The binder, a nanobody, covered a surface of transcription elongation factor 1 homolog from Basidiomycota made up of a largely hydrophobic loop and a helix bearing both nonpolar and acidic side chains.

Target sequence: MGKRKKSTRTPGAGRKKMPPLDTVFTCLFCHHERAVSCKIDDKARIGYLSCKICGQNFSADTDTLSQPIDVYSQWIDACEDVADNY

Starting nanobody sequence: EVQLVESGGGVVQPGGSLRLSCAASGFTSRLKVDYWYRQAAGIERELIASIDMLSSTEYVDSVKGRFTISRDNSENTMYLQMNSLRAEDTGLYYCARSVFDRRRVRFSPKYWGQGTLVTVSS

A model of the two together, with the target as the first chain:
């Protein structure tokens, strides 16, 4: 009765990859989670953001290192700039 | 440590006016929504007014035209002007604030004040 080791793959352990960055986020205006989508048009170097619930939208210039979360961060910063600041 | 403190409650006759204040301290974010709630005895706490980070306001129908929510330019104080008060407006009034948490990418649970009592009686 022999016992053999199988190390060709890890059973059920899955992958050690980092999870992908999120591309859907909370809307600042309607507060709905997973309502805001961010996309990047690589050819135009423009990032787009839209809320599927309340219709908020935003666009900003991107560079080759930009990710969808960076467009979201640009939107958050823009909203904070116009928030009650006096 | 963040704090909200209500003041300005009191006893007033029907048809009278009061102005409530909510002093905020310890908050660092401008990405906020402020609320007024009220609670009559034996009833659930009721949202009555809100003002968002762009100063857009919302009211429940029962107070529209009589109550006005506003903020001071200092951003540390919110107000509720209550006019044409009725007996059914009697209750404990709370201010609350929710802030956007950038790390969690979500709005916080509400922070609450202790409440200020408004009594409308003849």
């Amino acid at each position: 009765m022999g016992k053999r080791k199988k190390s060709t793959r890890t059973p059920g352990a899955g992958r050690k990859k980092m999870p992908p960055l999120d591309t859907v986020f909370t809307c600042l205006f309607c507060h709905h989670e997973r309502a805001v989508s961010c996309k990047i048009d690589d050819k135009a170097r423009i990032g787009y953001l839209s809320c599927k619930i309340c219709g908020q939208n935003f666009s900003a210039d991107t560079d080759t290192l930009s990710q969808p979360i960076d467009v979201y961060s640009q939107w958050i910063d823009a909203c904070e700039d116009v928030a009650d600041n006096y | 440590e963040v704090q909200l403190v209500e003041s300005g409650g009191g006893v007033v006759q029907p048809g009278g006016s009061l102005r409530l204040s909510c002093a905020a301290s310890g908050f660092t974010s401008r990405l906020k929504v402020d609320y007024w709630y009220r609670q009559a005895a034996g009833i659930e706490r009721e949202l009555i007014a809100s003002i968002d980070m762009l100063s857009s306001t919302e009211y429940v129908d029962s107070v529209k035209g009589r109550f006005t929510i506003s903020r001071d330019n200092s951003e540390n104080t919110m107000y509720l002007q209550m006019n044409s008060l009725r007996a059914e407006d009697t209750g404990l009034y709370y201010c609350a604030r929710s802030v956007f948490d950038r790390r969690r990418v979500r709005f916080s649970p509400k922070y609450w004040g202790q409440g200020t009592l408004v009594t409308v009686s003849s």

Residues are numbered sequentially along each chain, without an antibody numbering scheme. The target loop presented F25, T26, L28, F29 and H31, while the helix offered Y72, I76, C79 and V82 alongside the acidic D77, E80 and D84. All three of the nanobody's binding loops (CDR1 to CDR3) met this surface. Every structure and effect on binding described here was predicted by computation, and none was measured. All mutations were in the binder, and each round was built on and compared with the running best, initially the starting design.

## Round 1: positions 106 and 107

The mutations were R to E at position 106 and F to Y at position 107, both in CDR3. The arginine had grazed target T26 and E33, and the phenylalanine had rested against T26, L28 and H31. The pair was predicted to be strongly deleterious. No reliable complex was obtained, so contacts could not explain the loss.

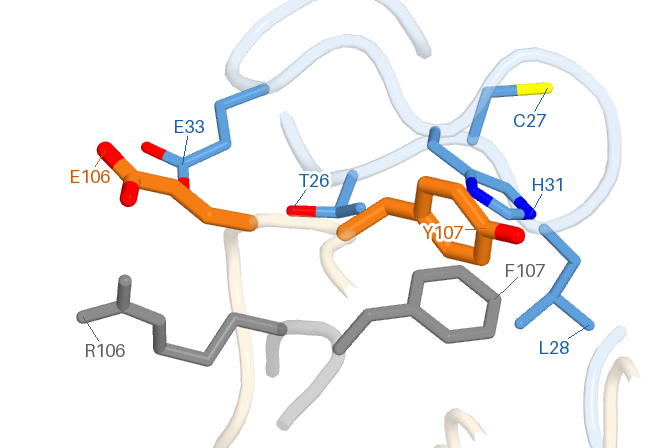
R to E at position 106 and F to Y at position 107, overlaid on the earlier pose, with old side chains gray, new ones orange, and target residues including T26, L28, H31 and E33 blue. Here and below, any dashes link polar atoms that lie close in one sampled model; the text follows the consensus of the predictions, so the two can differ.

## Round 2: positions 53 and 106

M to I at position 53 accompanied R to D at position 106. The CDR2 methionine had touched target L28 and shared a backbone hydrogen bond with D84, while the arginine lay at the interface rim. These mutations were predicted to impair binding. The variant could not be placed with confidence, leaving the cause open.

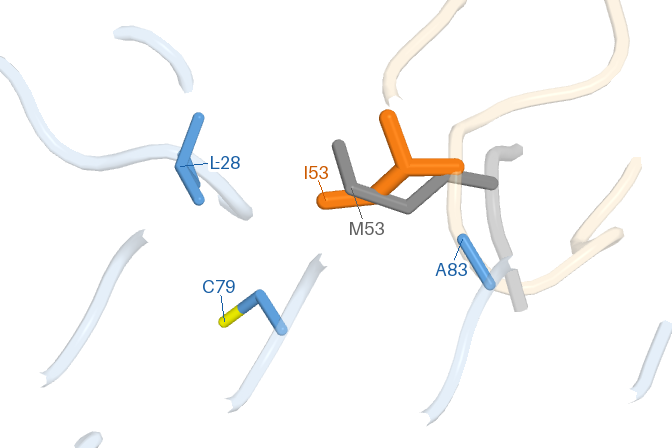
M to I at position 53, beside target L28, C79 and A83.

## Round 3: positions 55 and 100

S to Y at position 55 replaced a CDR2 serine hydrogen-bonded to target D84, and F to L at position 100 replaced a CDR3 ring lying among target T26, L28, Y72 and I76. The combination was predicted to be deleterious. Its pose was uncertain, though leucine may have been too small to span the target's loop and helix.

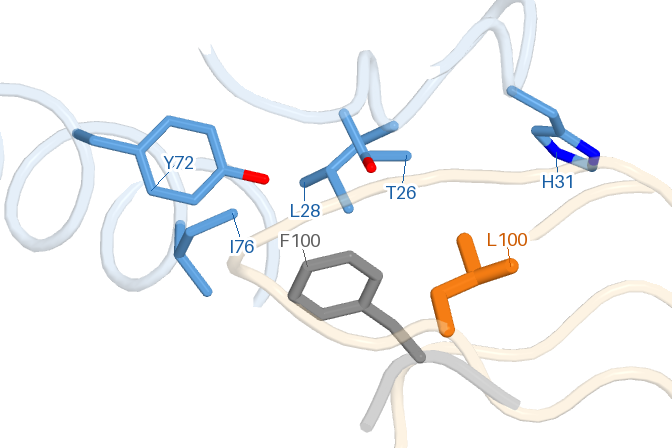
F to L at position 100, overlaid on the earlier pose near target T26, L28, Y72 and I76.

## Round 4: positions 55 and 105

This round combined S to G at position 55 with V to L at position 105. The serine had bonded to target D84; the CDR3 valine had touched target F25 and Y72 and made a backbone hydrogen bond to T26. The pair was predicted to improve binding greatly and became the running best.

Leucine kept the valine's contacts, glycine made no steady contact, and binder M53 now reached target C79. The longer leucine may have fitted the aromatic surface more closely, or glycine may have let CDR2 settle; the two effects were not separated.

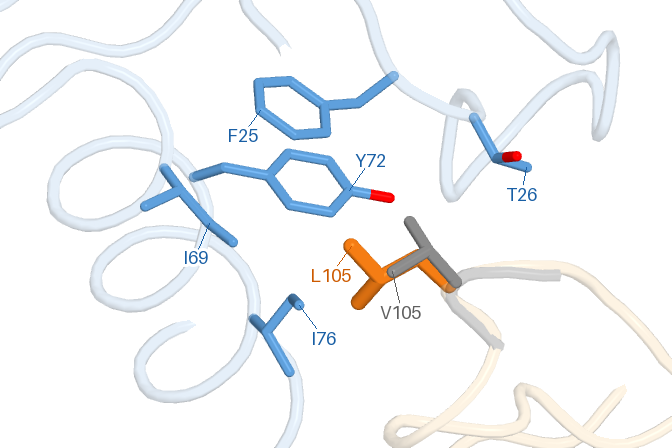
V to L at position 105, with target F25, T26 and Y72.

## Round 5: positions 30 and 106

R to K at position 30, in CDR1, was paired with R to D at position 106. In the running best, binder R30 lay against target E80 and formed a salt bridge with D84, while binder R106 skimmed target T26 and E33. The result was predicted to be neutral and was not carried forward.

Lysine preserved the salt bridge. Aspartate hydrogen-bonded to target T26 but sat near the like-charged E33, effects that may have cancelled.

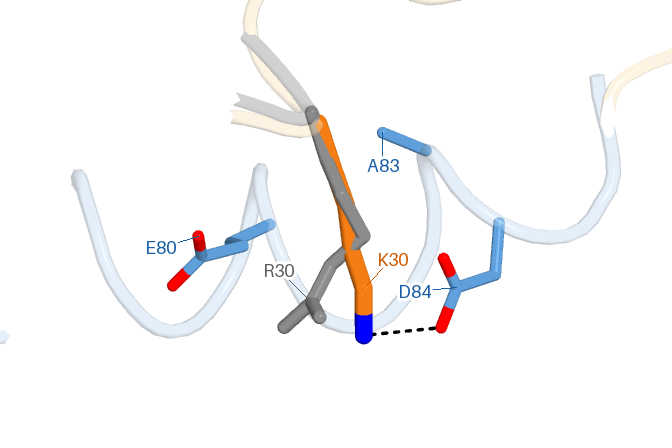
R to K at position 30, near target E80, A83 and D84.

## Round 6: positions 31 and 105

L to T at position 31 altered a CDR1 contact with target C79 and E80, and L to D at position 105 altered the contact with target F25 and Y72. Together they were predicted to impair binding.

Threonine hydrogen-bonded to target E80 but left C79, and aspartate added hydrogen bonds to target T26 and Y72. These bonds probably did not repay the cost of losing hydrophobic contact and stripping water from polar groups.

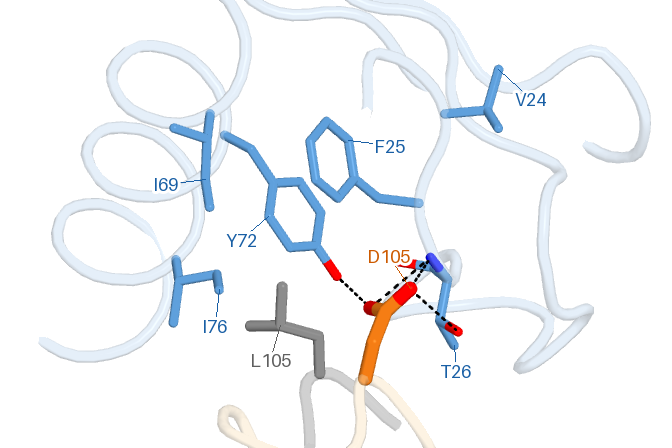
L to D at position 105, among target F25, T26 and Y72.

## Round 7: positions 102 and 107

R to S at position 102 came with F to M at position 107. The CDR3 arginine had lain along target I76 and formed salt bridges with D77 and E80; the phenylalanine had covered target T26, L28 and H31. A strongly deleterious effect was predicted.

Serine made no lasting contact, and methionine retained only target H31. Both the lost charge pairing and the reduced coverage of the loop plausibly contributed.

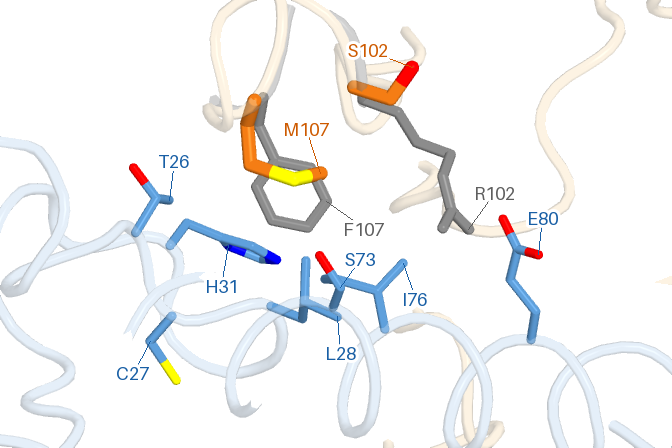
R to S at position 102 and F to M at position 107, with target L28, H31, I76 and E80.

## Round 8: positions 52 and 102

D to L at position 52 changed a CDR2 residue that brushed target F29, and R to N at position 102 replaced the partner of target D77 and E80. The variant was predicted to impair binding severely. No dependable pose emerged, but a short, uncharged asparagine would not be expected to replace the arginine's salt bridges.

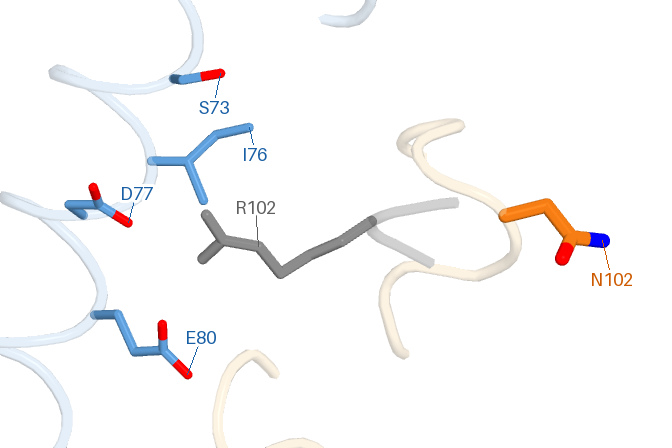
R to N at position 102, overlaid on the earlier pose beside target I76, D77 and E80.

## Round 9: positions 30 and 33

CDR1 received R to I at position 30 and V to L at position 33. The arginine had engaged target E80 and D84, and the valine had touched target H31. These changes were predicted to be deleterious.

Leucine kept the valine's contact, whereas isoleucine lay against target A83 and D84 without a salt bridge, making the missing charge the likelier cause.

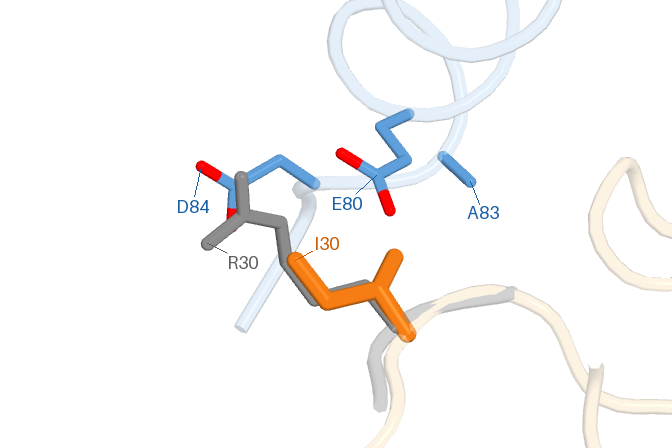
R to I at position 30, next to target E80, A83 and D84.

## Round 10: positions 30 and 107

R to N at position 30 replaced the salt-bridge partner of target D84, and F to I at position 107 replaced the ring over target T26, L28 and H31. Binding was predicted to be impaired.

Asparagine held target D84 through a hydrogen bond, isoleucine lost target L28, and binder L105 parted from target F25 and Y72. Weaker charge pairing and a looser CDR3 may both have mattered.

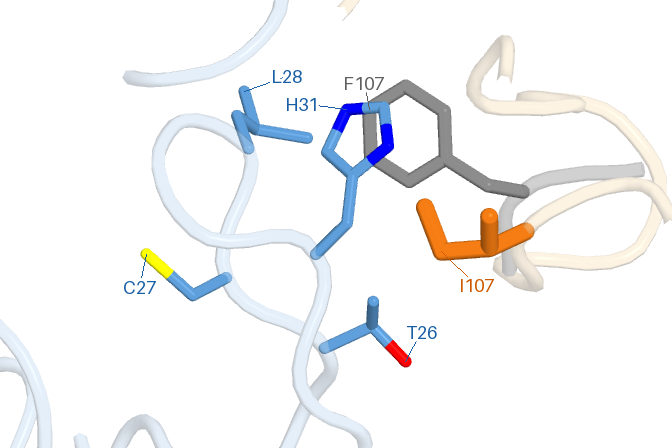
F to I at position 107, against target T26, C27, L28 and H31.

## Round 11: positions 30 and 100

R to Y at position 30 was tested with F to M at position 100. The arginine had met target E80 and D84, and the phenylalanine had bridged the target's loop and helix. The pair was predicted to be highly deleterious.

Tyrosine touched target A83 and D84 and made a backbone hydrogen bond to E80, but formed no salt bridge. Methionine kept target L28 and Y72 while losing T26 and I76, suggesting that a flexible chain filled this space less well than a ring.

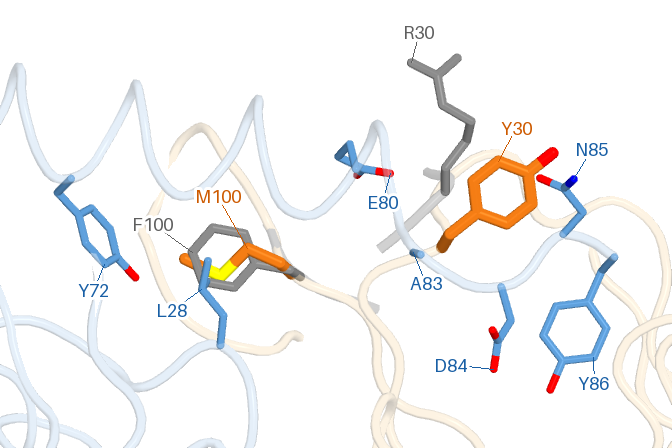
R to Y at position 30 and F to M at position 100, with target L28, Y72, E80, A83 and D84.

## Round 12: positions 54 and 106

The mutations were L to Y at position 54, a CDR2 site touching target F29 and V82, and R to Y at position 106, on the rim by target T26 and E33. They were predicted to impair binding.

Binder Y106 remained peripheral. Binder Y54 added target C79 and A83, but its neighbor M53 lost target L28, F29 and C79, so the ring may have gained contact at the methionine's expense.

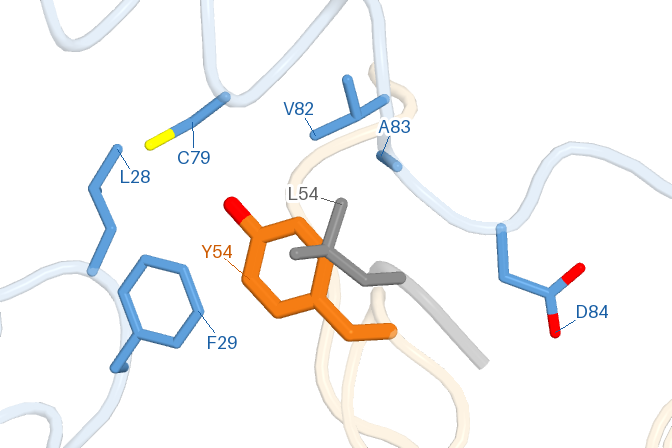
L to Y at position 54, near target F29, C79, V82 and A83.

## Round 13: positions 54 and 107

L to W at position 54 enlarged the residue facing target F29 and V82, and F to Y at position 107 added a hydroxyl to the ring facing target T26, L28 and H31. The predicted effect was neutral, and the running best stood.

Tryptophan gained target C79 while binder M53 lost target F29 and C79. Tyrosine kept the ring's contacts and hydrogen-bonded to the target L28 backbone, suggesting that it was not solely responsible for the loss in round 1.

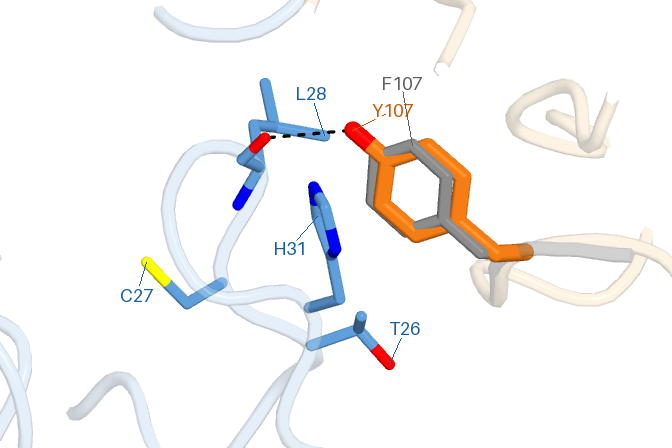
F to Y at position 107, beside target T26, C27, L28 and H31.

## Round 14: positions 30 and 107

R to K at position 30 was combined with F to W at position 107. The arginine had paired with target D84, and the phenylalanine had covered target T26, L28 and H31. The mutations were predicted to be beneficial, and both entered the running best.

Lysine kept the salt bridge. Tryptophan lay against target L28 and H31 and hydrogen-bonded to the C27 backbone, while binder L31 and L54 gained target L28 and Y86, respectively. Because lysine had also appeared in the neutral round 5, the broad, hydrogen-bonding indole was the likelier contributor, although it was never tested alone.

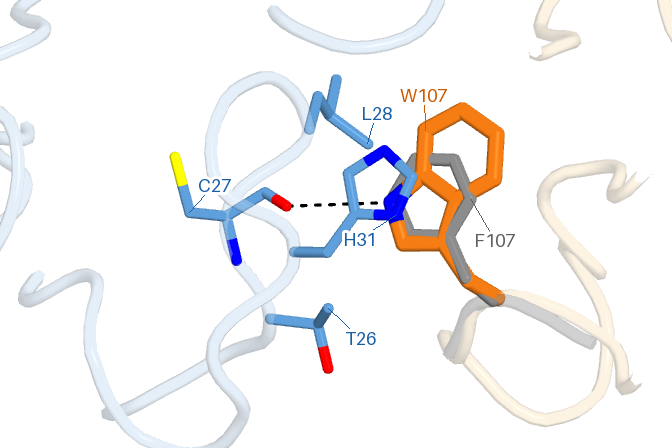
F to W at position 107, beside target T26, C27, L28 and H31.

## Round 15: positions 31 and 102

L to G at position 31 removed a side chain touching target L28, C79 and E80, and R to L at position 102 replaced the one engaging target I76, D77 and E80. This was predicted to impair binding greatly. The complex could not be modelled reliably, but the result matched the other rounds that removed the charge at binder position 102.

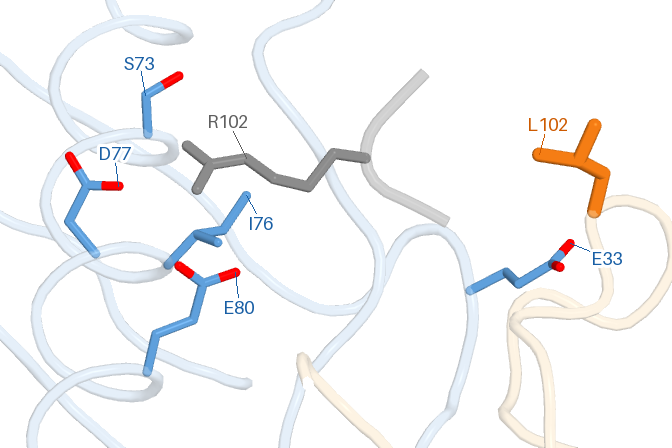
R to L at position 102, overlaid on the earlier pose near target I76, D77 and E80.

## Round 16: positions 30 and 105

K to L at position 30 accompanied L to W at position 105. The lysine had paired with target D84, and the leucine had sat against target F25 and Y72. The variant was predicted to be strongly deleterious.

The salt bridge disappeared, and tryptophan exchanged target F25 for I69 and I76 while keeping Y72. Its ring may have been too bulky for the space beside the target loop.

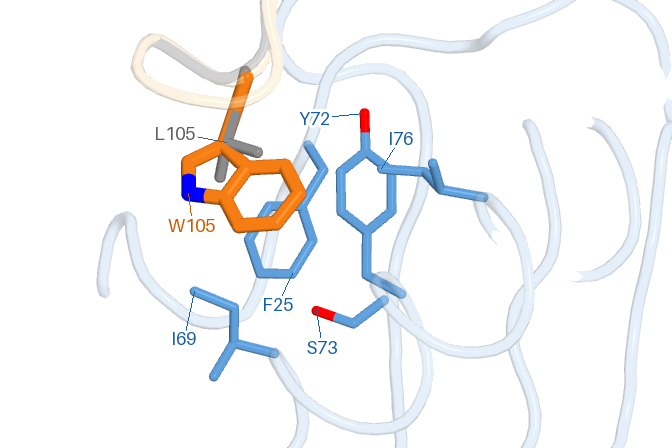
L to W at position 105, among target F25, I69, Y72 and I76.

## Round 17: positions 55 and 106

G to S at position 55 restored the starting residue, alongside R to Y at position 106. The glycine had only brushed target Y86, and the arginine target T26 and E33. A deleterious effect was predicted.

Serine touched target Y86 and tyrosine made no steady contact, small changes that did not explain the outcome.

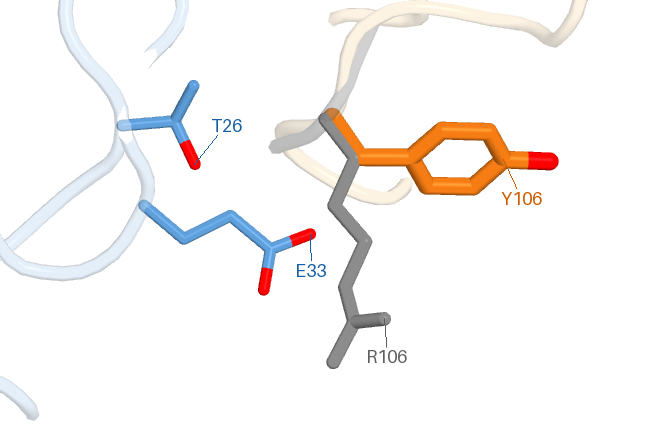
R to Y at position 106, with target T26 and E33.

## Round 18: positions 55 and 105

G to S at position 55, near target Y86, was next paired with L to Y at position 105, where leucine had contacted target F25 and Y72. These mutations were predicted to impair binding severely.

Serine hydrogen-bonded to target D84, and tyrosine left target F25 for I69 and I76. Tryptophan had shifted the same way, again suggesting a poor fit for large rings.

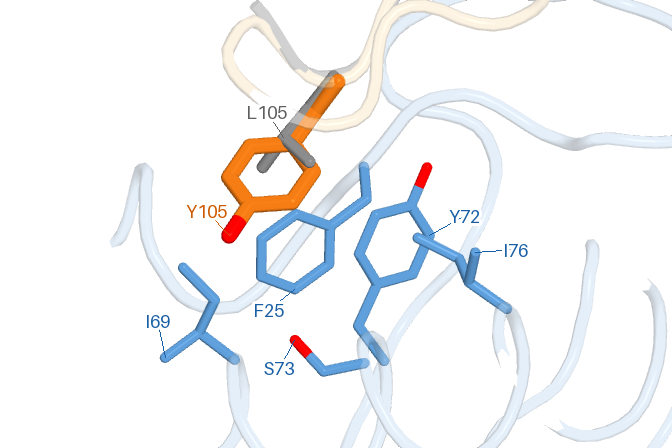
L to Y at position 105, among target F25, I69, Y72 and I76.

## Round 19: positions 54 and 107

L to F at position 54 came with W to L at position 107. The leucine had touched target F29, V82 and Y86, and the tryptophan target C27, L28 and H31. The pair was predicted to be deleterious.

Phenylalanine gained target L28 and C79 but lost Y86. Binder L107 kept only target H31, so the loss of the indole's surface and hydrogen bond was a plausible cause.

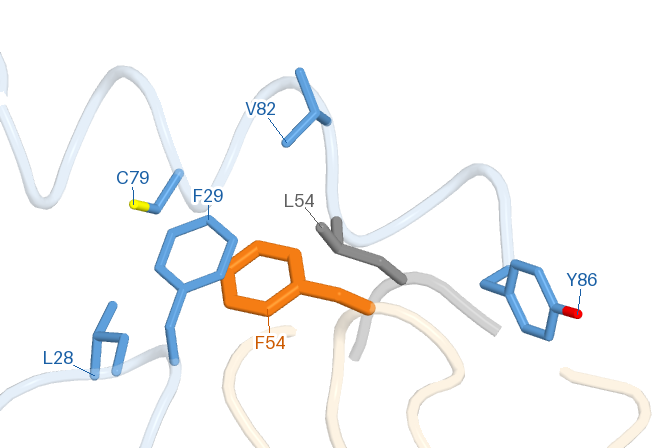
L to F at position 54, near target L28, F29, C79, V82 and Y86.

## The best design and what the predictions favored

The best design overall came from round 14. It carried R to K at position 30, S to G at position 55, V to L at position 105 and F to W at position 107, which together were predicted to improve binding greatly over the start.

Final sequence: EVQLVESGGGVVQPGGSLRLSCAASGFTSKLKVDYWYRQAAGIERELIASIDMLGSTEYVDSVKGRFTISRDNSENTMYLQMNSLRAEDTGLYYCARSVFDRRRLRWSPKYWGQGTLVTVSS

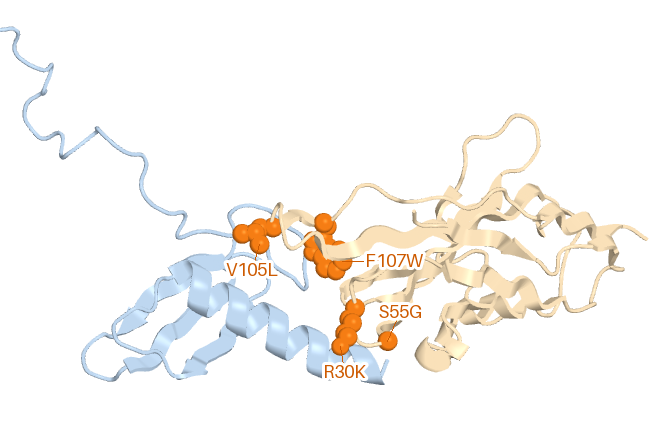
The whole final complex, with the target pale blue, the binder pale orange and the side chains that differ from the start as orange spheres.

Because mutations came in pairs, preferences at single positions remain inferences. Against the target's hydrophobic loop and adjoining helix, the predictions favored three CDR3 side chains: phenylalanine at position 100, a medium-sized aliphatic residue such as leucine at 105, and an aromatic ring at 107, preferably tryptophan. Against the acidic side of the helix they favored positive charge, with binder R102 facing target D77 and E80, and lysine or arginine at binder position 30 facing target D84.

Binder L31, M53 and L54 supplied further nonpolar contact, and glycine was favored at position 55. Larger rings at 54 and substitutions at the peripheral position 106 showed no predicted advantage. The predictions argued against removing the charge at 30 or 102, replacing the rings at 100 or 107 with nonaromatic chains, and placing an acidic or bulky aromatic residue at 105, even when the change added hydrogen bonds or new contacts.